# Editing a nanobody against an S24 family peptidase

The target is an S24 family peptidase from Oxalobacter vibrioformis: MNRNSSFLFRVAGDSMEGVGIFDGDVIVVDKSIEPRHNMIVVAVIDGGFTVKRLFKKEKIVRLIPENPKYDPIDFHEGQEMQVWGVVTSCIRKLF

The starting nanobody, numbered sequentially, is: QVQLQESGGGLVQAGGSLRLSCAASGNIDVNLILGWYRQAPGKEREFVAAIDDDGDTAYADSVKGRFTISRDNAKNTVYLQMNSLKPEDTAVYYCASINLGYWGQGTQVTVSS

Structure prediction before any mutation:
């Protein structure tokens, strides 16, 4: 892992609880990893930065929350989504 | 802990330009994503622009082509150059360390018609 390509993100909210990522956790985000289908990513959309599961098959791109309270974010032709990096670790302080 | 201090807000006529600055200080031992959010009265805070330590940038659709974010890594300072300002750009602009969740006090930008 290239330390210069990794960022720490403090998680806000509960959209990823289904995969054990909770509000207040710190995730490690690696910009050097090519985003692939089913990876968890930090993405930038018009509303800002978000953590979601990437659905990427053929020409279809979706950002999928891991919490049934929230809806997937669909992308159509001409809509912009920028993957900032791939989440590689989740760190939770217990003390 | 990171402290953020904004400056450069003010009153400007529509079509004009303004440059905001945000200086980051404190215990900075990790990579930062610095950026700007804004909040108009009665509205929710909205994303404006971001830049990371590598110089990679992101912008909200409403400001693309008019606003430019830049960074001086030696000073841990980011700048938001706002051109072609419109009355709908009127808001309190907040600097943030987006990845770490630290926020500045906000600086008022008012665009008169």
């Amino acid at each position: 892992m290239n330390r210069n390509s990794s960022f720490l993100f403090r998680v806000a909210g509960d959209s990823m609880e289904g995969v054990g990522i909770f509000d207040g956790d710190v995730i490690v985000v690696d910009k050097s990893i090519e985003p692939r289908h089913n990876m968890i990513v930090v993405a930038v959309i018009d509303g800002g930065f978000t953590v979601k599961r990437l659905f990427k098959k053929e020409k279809i791109v979706r950002l999928i929350p891991e919490n049934p309270k929230y809806d997937p974010i669909d992308f159509h032709e001409g809509q912009e989504m920028q993957v900032w990096g791939v989440v590689t670790s989740c760190i939770r302080k217990l003390f | 802990q990171v402290q953020l201090q904004e400056s450069g807000g003010g009153l400007v006529q529509a079509g004009g330009s303004l440059r905001l600055s945000c200086a980051a200080s404190g215990n900075i031992d990790v990579n930062l994503i610095l950026g700007w959010y804004r909040q108009a009265p009665g509205k929710e805070r909205e994303f404006v622009a971001a830049i990371d330590d590598d110089g990679d940038t992101a912008y909200a659709d409403s400001v693309k082509g008019r606003f430019t974010i830049s960074r001086d890594n030696a000073k841990n300072t980011v700048y938001l150059q706002m051109n072609s300002l419109k009355p709908e750009d009127t808001a309190v602009y907040y600097c943030a360390s987006i990845n770490l969740g630290y926020w500045g006090q906000g600086t008022q930008v008012t665009v008169s018609s």

All structures and binding effects described here are computed predictions, not measurements.

## Asp52Arg and Asp56Tyr

Does the Asp52Arg, Asp56Tyr mutant retain, exceed or fall short of the starting design's predicted binding? It exceeds it and becomes the template, the design that further edits build on.

Both CDR2 aspartates form salt bridges with target Lys31. Arg52 instead lies against Lys31, despite their like charges, and hydrogen-bonds to the backbone of target Trp84, while binder Asp53 picks up a salt bridge to the lysine. Tyr56 keeps contact with Trp84 and adds a hydrogen bond to target Gln82. Fuller coverage of the tryptophan may explain the gain, though neither edit is tested alone.

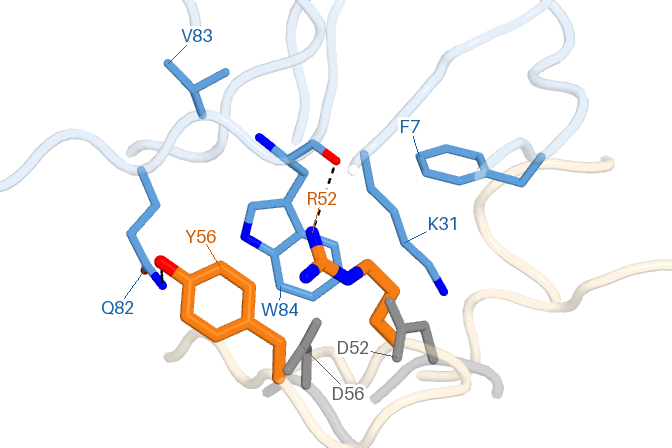
Asp52Arg and Asp56Tyr near target Lys31, Gln82 and Trp84, with old side chains gray, new ones orange and target residues blue. Here and below, any dashes link polar atoms that lie close in one sampled model; the description keeps to bonds found in a majority of the models.

## Asp29Gly, Leu32Asn and Thr57Phe

Do Asp29Gly, Leu32Asn and Thr57Phe give better predicted affinity than the template has? No, far poorer.

CDR1 residues Asp29 and Leu32 make no lasting target contact, and CDR2's Thr57 bonds to target Gln82 through its backbone. The mutant cannot be placed reliably on the target, and the old contacts do not explain why.

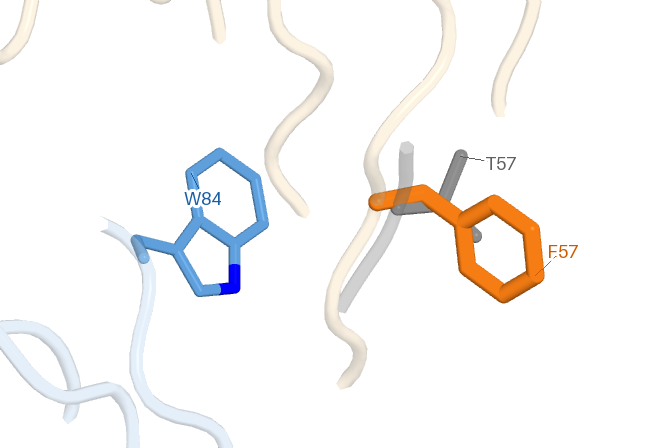
Thr57Phe near target Trp84, overlaid on the template's pose.

## Asn31Tyr, Ile33Phe and Tyr56Thr

The Asn31Tyr, Ile33Phe, Tyr56Thr mutant and the template bind about equally in prediction: true or false? False; the mutant is far worse, with no dependable binding position.

In the template's CDR1, Asn31 hydrogen-bonds to the target backbone at Arg3 and Ser6, and Ile33 nestles among target Phe7, Phe49 and Trp84. Rings may crowd these sites, while Thr56 is probably too short to reach target Gln82.

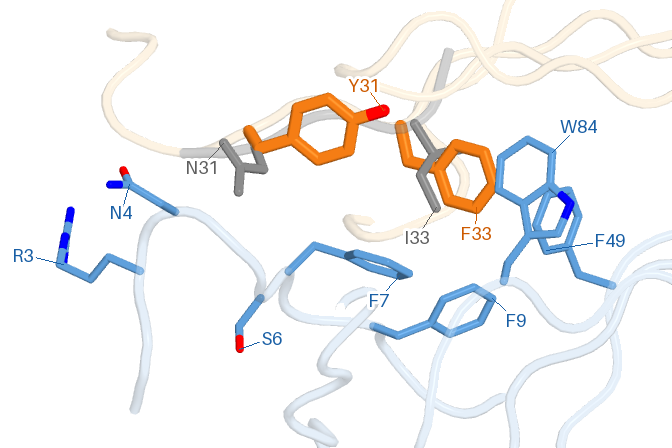
Ile33Phe and Asn31Tyr near target Ser6, Phe7 and Phe49, overlaid on the template's pose.

## Asp29Gly, Leu32Asn and Asp53Gln

With Asp29Gly, Leu32Asn and Asp53Gln, does modelled binding match, exceed or fall short of the template's? It exceeds it, and this mutant becomes the template.

None of the new residues touches the target steadily, and Gln53 gives up the salt bridge to target Lys31. However, binder Asn31 gains contact with that lysine and a hydrogen bond to the backbone of target Asn4. The benefit may come indirectly, through loop shape.

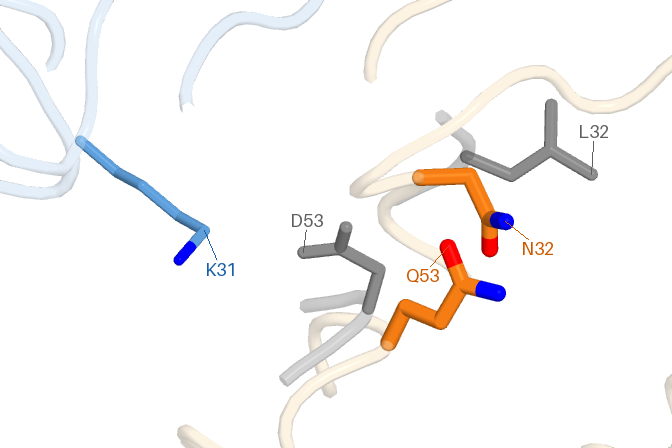
Asp53Gln and Leu32Asn, shown with target Lys31.

## Val30Leu and Tyr56Trp

Do Val30Leu and Tyr56Trp improve predicted affinity? No, it is poorer.

Leu30 in CDR1, like valine, only grazes target Arg3, Ser6 and Phe7. Trp56 keeps the tyrosine's contacts with target Gln82 and Trp84, but binder Thr57 loses its backbone hydrogen bond to Gln82. The larger ring may nudge its neighbour out of line.

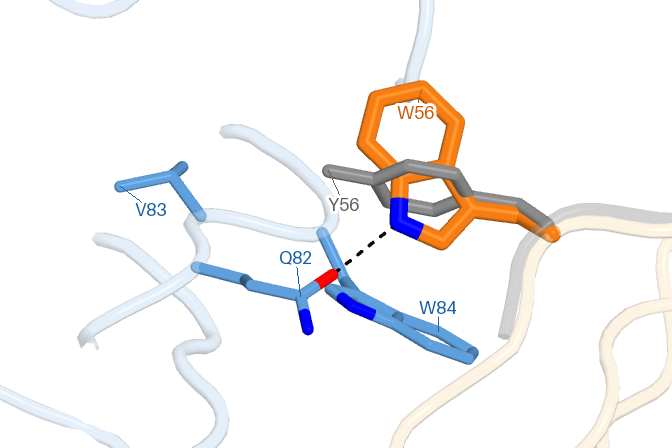
Tyr56Trp beside target Gln82, Val83 and Trp84.

## Arg52Asn, Asn99Lys and Leu100Ala

Is it true that Arg52Asn, Asn99Lys and Leu100Ala leave computed binding about equal? No, it is far worse, and no trustworthy complex emerges.

CDR3's Asn99 lies along a target strand, touching Phe7 and Phe9 and hydrogen-bonding to the backbone of Leu8 and Arg10. Lysine probably cannot mimic its compact amide, and Asn52 may not reach the backbone of target Trp84. Leu100 has little contact to lose.

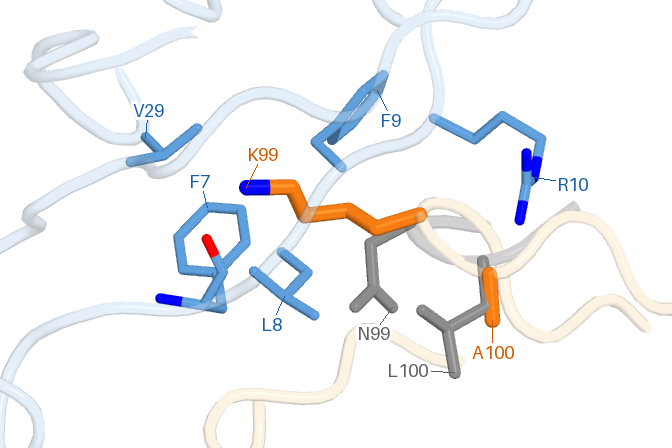
Asn99Lys and Leu100Ala near target Phe7 through Arg10, overlaid on the template's pose.

## Asn31Asp and Leu100Ala

Does the Asn31Asp, Leu100Ala mutant retain, exceed or fall short of the template's predicted binding? It falls far short.

Asp31 still touches target Phe7 but loses the hydrogen bonds to the backbone of target Asn4 and Ser6, plausibly because aspartate cannot donate them. Binder Asp54 also loses its salt bridge to target Lys31, and Ala100 no longer brushes target Leu8.

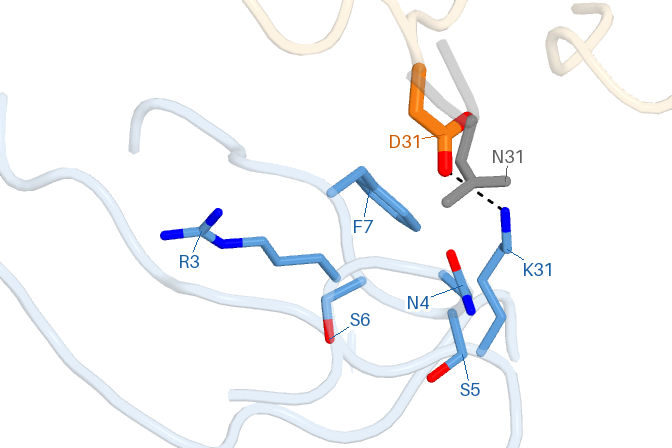
Asn31Asp beside target Asn4, Ser6, Phe7 and Lys31.

## Ala50Leu, Arg52Glu and Asn99Met

Are Ala50Leu, Arg52Glu and Asn99Met expected to improve affinity? No, it is far poorer, and the binder's placement is uncertain.

CDR2's Ala50 sits against target Phe49, where leucine may not fit, and methionine lacks Asn99's hydrogen-bonding amide. Glu52 looks complementary to target Lys31, but any such attraction fails to rescue this combination.

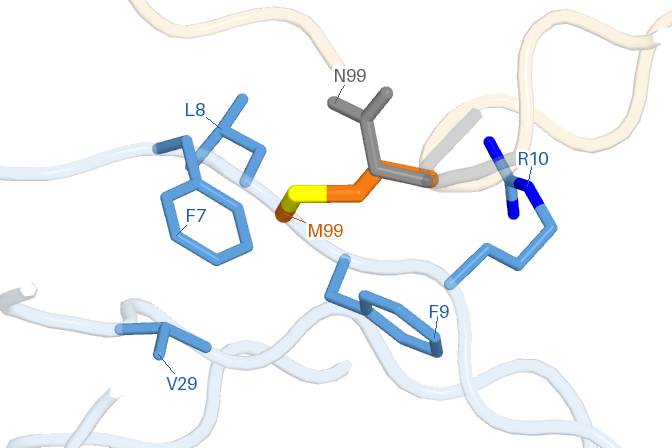
Asn99Met near target Phe7 through Arg10, overlaid on the template's pose.

## Ile33Tyr, Ile98Val and Leu100Ile

Ile33Tyr, Ile98Val and Leu100Ile leave predicted binding about the same: true or false? False; it is far worse, with no convincing bound arrangement.

The template's Ile33 and CDR3's Ile98 both rest on target Phe49, while Leu100 is peripheral. Tyrosine may force bulk and a hydroxyl into this hydrophobic patch, and the shorter valine may leave a gap.

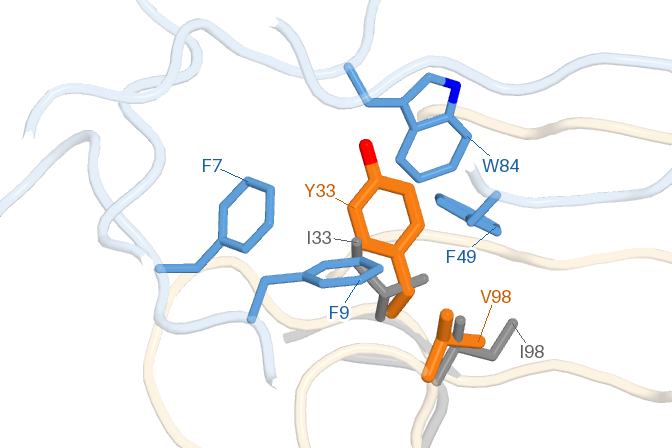
Ile33Tyr and Ile98Val near target Phe7, Phe9, Phe49 and Trp84, overlaid on the template's pose.

## Val30Trp, Ile33Leu and Thr57Leu

Do Val30Trp, Ile33Leu and Thr57Leu preserve, raise or lower modelled binding? They lower it greatly, leaving the complex unresolved.

Tryptophan may be too large where Val30 skims the target's N-terminal helix, and leucine's different branching may fit the aromatic patch less well than Ile33. Leu57 could in principle keep the backbone bond to target Gln82.

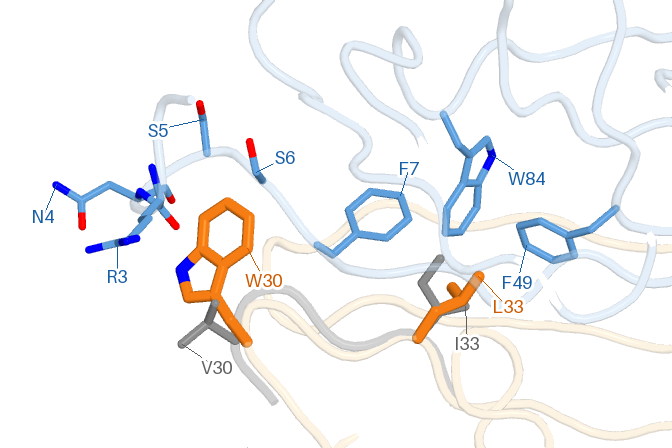
Ile33Leu and Val30Trp near target Arg3 through Phe7, Phe49 and Trp84, overlaid on the template's pose.

## Tyr56Ser, Asn99Gln and Leu100Gly

Do Tyr56Ser, Asn99Gln and Leu100Gly give better predicted affinity? No, far poorer, and the new contacts cannot be established.

Serine removes the ring lying on target Trp84. Glutamine keeps Asn99's amide but may overshoot the backbone of target Leu8, and glycine may loosen CDR3.

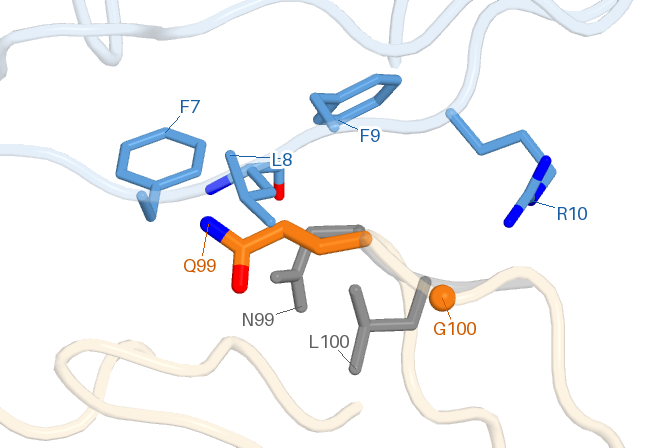
Asn99Gln and Leu100Gly near target Phe7 through Arg10, overlaid on the template's pose.

## Tyr56Ser and Ile98Leu

Is it true that the Tyr56Ser, Ile98Leu mutant should bind about as well as the template? No, it is predicted to bind worse.

Ser56 still touches target Trp84, but both it and binder Thr57 lack the former hydrogen bonds to target Gln82. Leu98 stays on target Phe49, while framework Phe47 loses that contact. New contacts with target Gly47 and Leu8 apparently do not compensate.

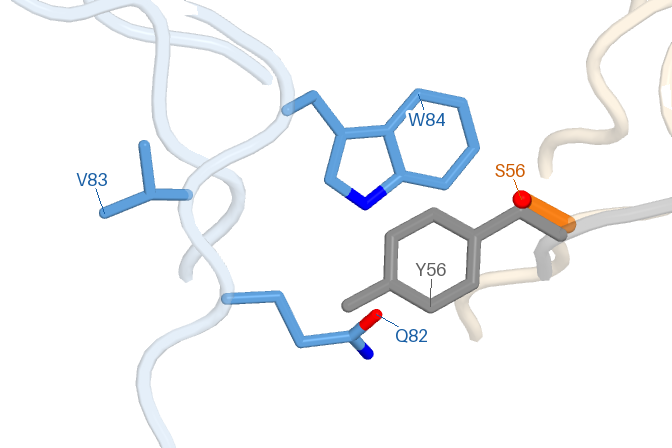
Tyr56Ser beside target Gln82, Val83 and Trp84.

## Arg52Val, Tyr56Asn and Leu100Glu

Does the Arg52Val, Tyr56Asn, Leu100Glu mutant match, beat or trail the template's computed binding? It trails by a wide margin, with no reliable docked structure.

Arg52 and Tyr56 both press on target Trp84, so shortening them probably uncovers its ring. Glu100 might attract target Arg10, but nothing shows that this pair forms.

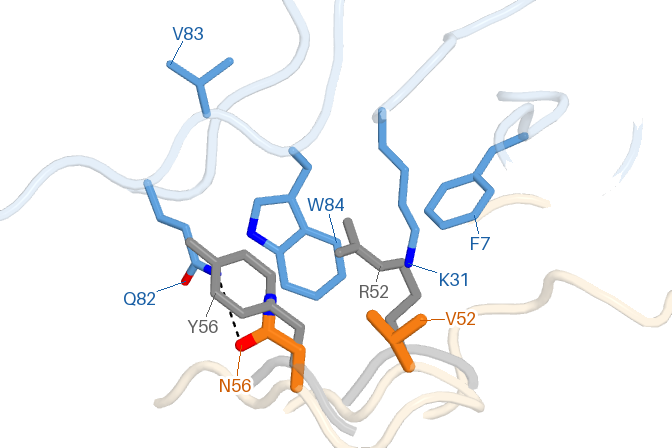
Arg52Val and Tyr56Asn near target Lys31, Gln82 and Trp84, overlaid on the template's pose.

## Val30Asn, Asn31Trp and Leu100Glu

Do Val30Asn, Asn31Trp and Leu100Glu raise predicted affinity? No, it is far poorer.

Trp31 lies against target Phe7 and Lys31 but forfeits the backbone bonds to target Asn4 and Ser6, suggesting that bulk cannot replace them. Asn30 loses valine's light contact, and Glu100 merely brushes target Arg10 without forming a salt bridge.

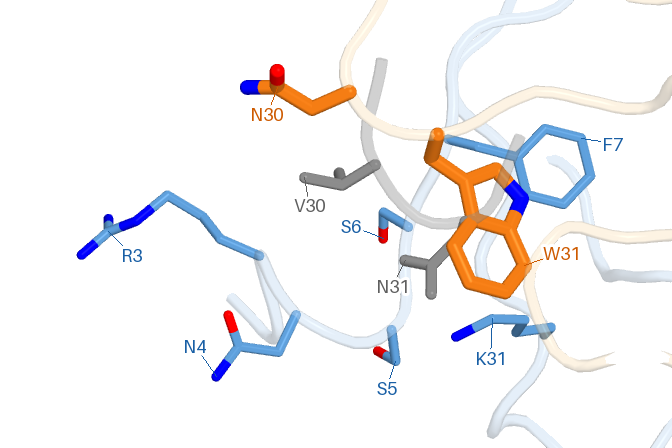
Asn31Trp and Val30Asn near target Asn4, Ser6, Phe7 and Lys31.

## Val30Ile and Thr57Phe

Val30Ile and Thr57Phe leave modelled binding about equal: true or false? False; it is better, and this mutant becomes the template.

Ile30, one carbon larger than valine, settles against target Asn4. Phe57 keeps the backbone bond to target Gln82, while binder Tyr56 now rests on Gln82 and hydrogen-bonds to the backbone of target Val83. Thr57Phe also appears in an earlier, far poorer mutant that differs only in having Val30 and Asp53, so its companions evidently matter.

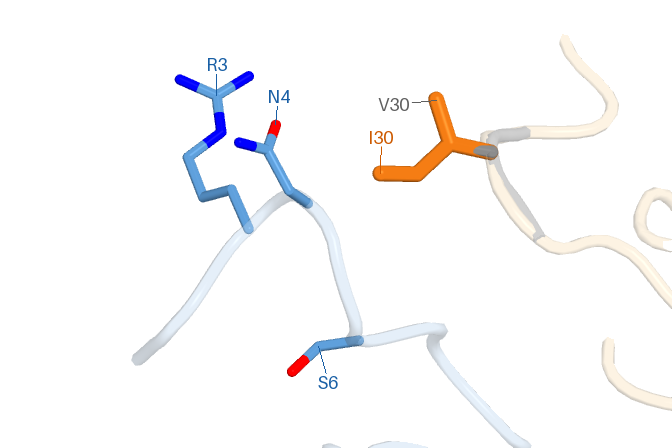
Val30Ile beside target Arg3, Asn4 and Ser6.

## Ile30Gln, Tyr56Pro and Ile98Thr

With Ile30Gln, Tyr56Pro and Ile98Thr, does predicted binding hold, rise or fall? It falls steeply, and no credible placement remains.

Proline removes the tyrosine's reach across target Gln82 to Trp84 and may distort CDR2. The other edits put polar groups where isoleucines meet target Asn4 and Phe49, probably weakening that packing.

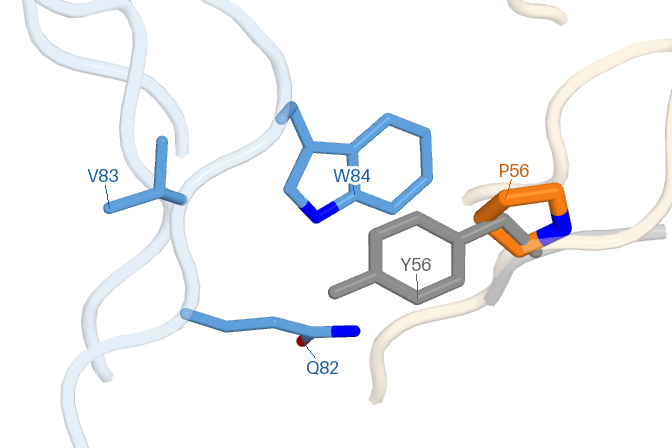
Tyr56Pro near target Gln82, Val83 and Trp84, overlaid on the template's pose.

## Ile33Leu, Tyr56Phe and Leu100Val

Do Ile33Leu, Tyr56Phe and Leu100Val give better computed affinity? No, far poorer, with the bound geometry in doubt.

Phenylalanine lacks the hydroxyl that likely bonds to target Val83, leucine reshapes the side chain facing the aromatic patch, and valine trims a peripheral residue. Even conservative edits may together spoil a close fit.

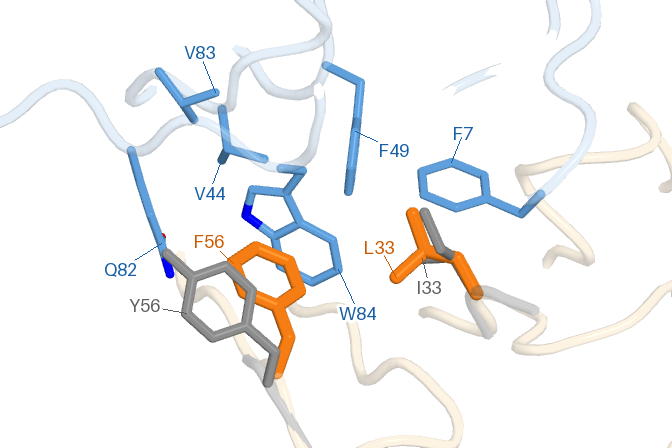
Tyr56Phe and Ile33Leu near target Phe7, Phe49, Val83 and Trp84, overlaid on the template's pose.

## What this target wants

The best design carries Asp29Gly, Val30Ile, Leu32Asn, Asp52Arg, Asp53Gln, Asp56Tyr and Thr57Phe, and is predicted to bind far better than the start: QVQLQESGGGLVQAGGSLRLSCAASGNIGINNILGWYRQAPGKEREFVAAIRQDGYFAYADSVKGRFTISRDNAKNTVYLQMNSLKPEDTAVYYCASINLGYWGQGTQVTVSS

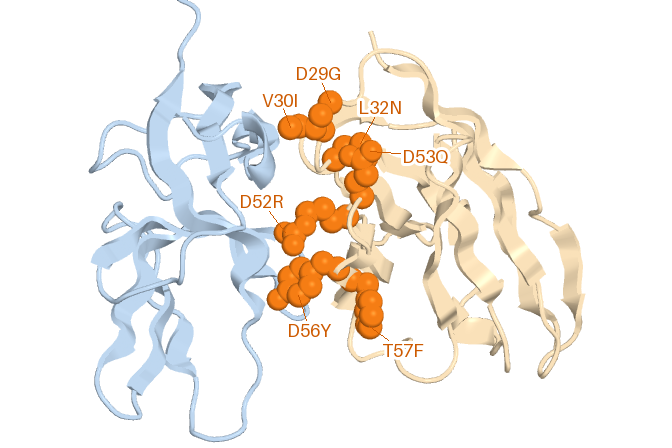
The final complex, with the target pale blue, the binder pale orange and side chains that differ from the start as orange spheres.

The predictions favor a close hydrophobic fit over target Phe7, Phe49 and Trp84, supplied by binder Ile33, Phe47, Ala50, Ala58 and Ile98. Around it, they favor side chains that hydrogen-bond to the target's backbone: short amides at binder positions 31 and 99, arginine at 52 and tyrosine at 56. At the rim, binder Ile30 meets target Asn4, and the unedited Asp54 and Lys64 pair with target Lys31 and Glu80 respectively.

They disfavor rings or altered branching at binder position 33, replacing either amide, and exchanging Arg52 or Tyr56. Mutants that alter Ile98 or the lightly engaged Leu100 also fare poorly. Because every mutant combines edits, these preferences for individual positions remain inferences.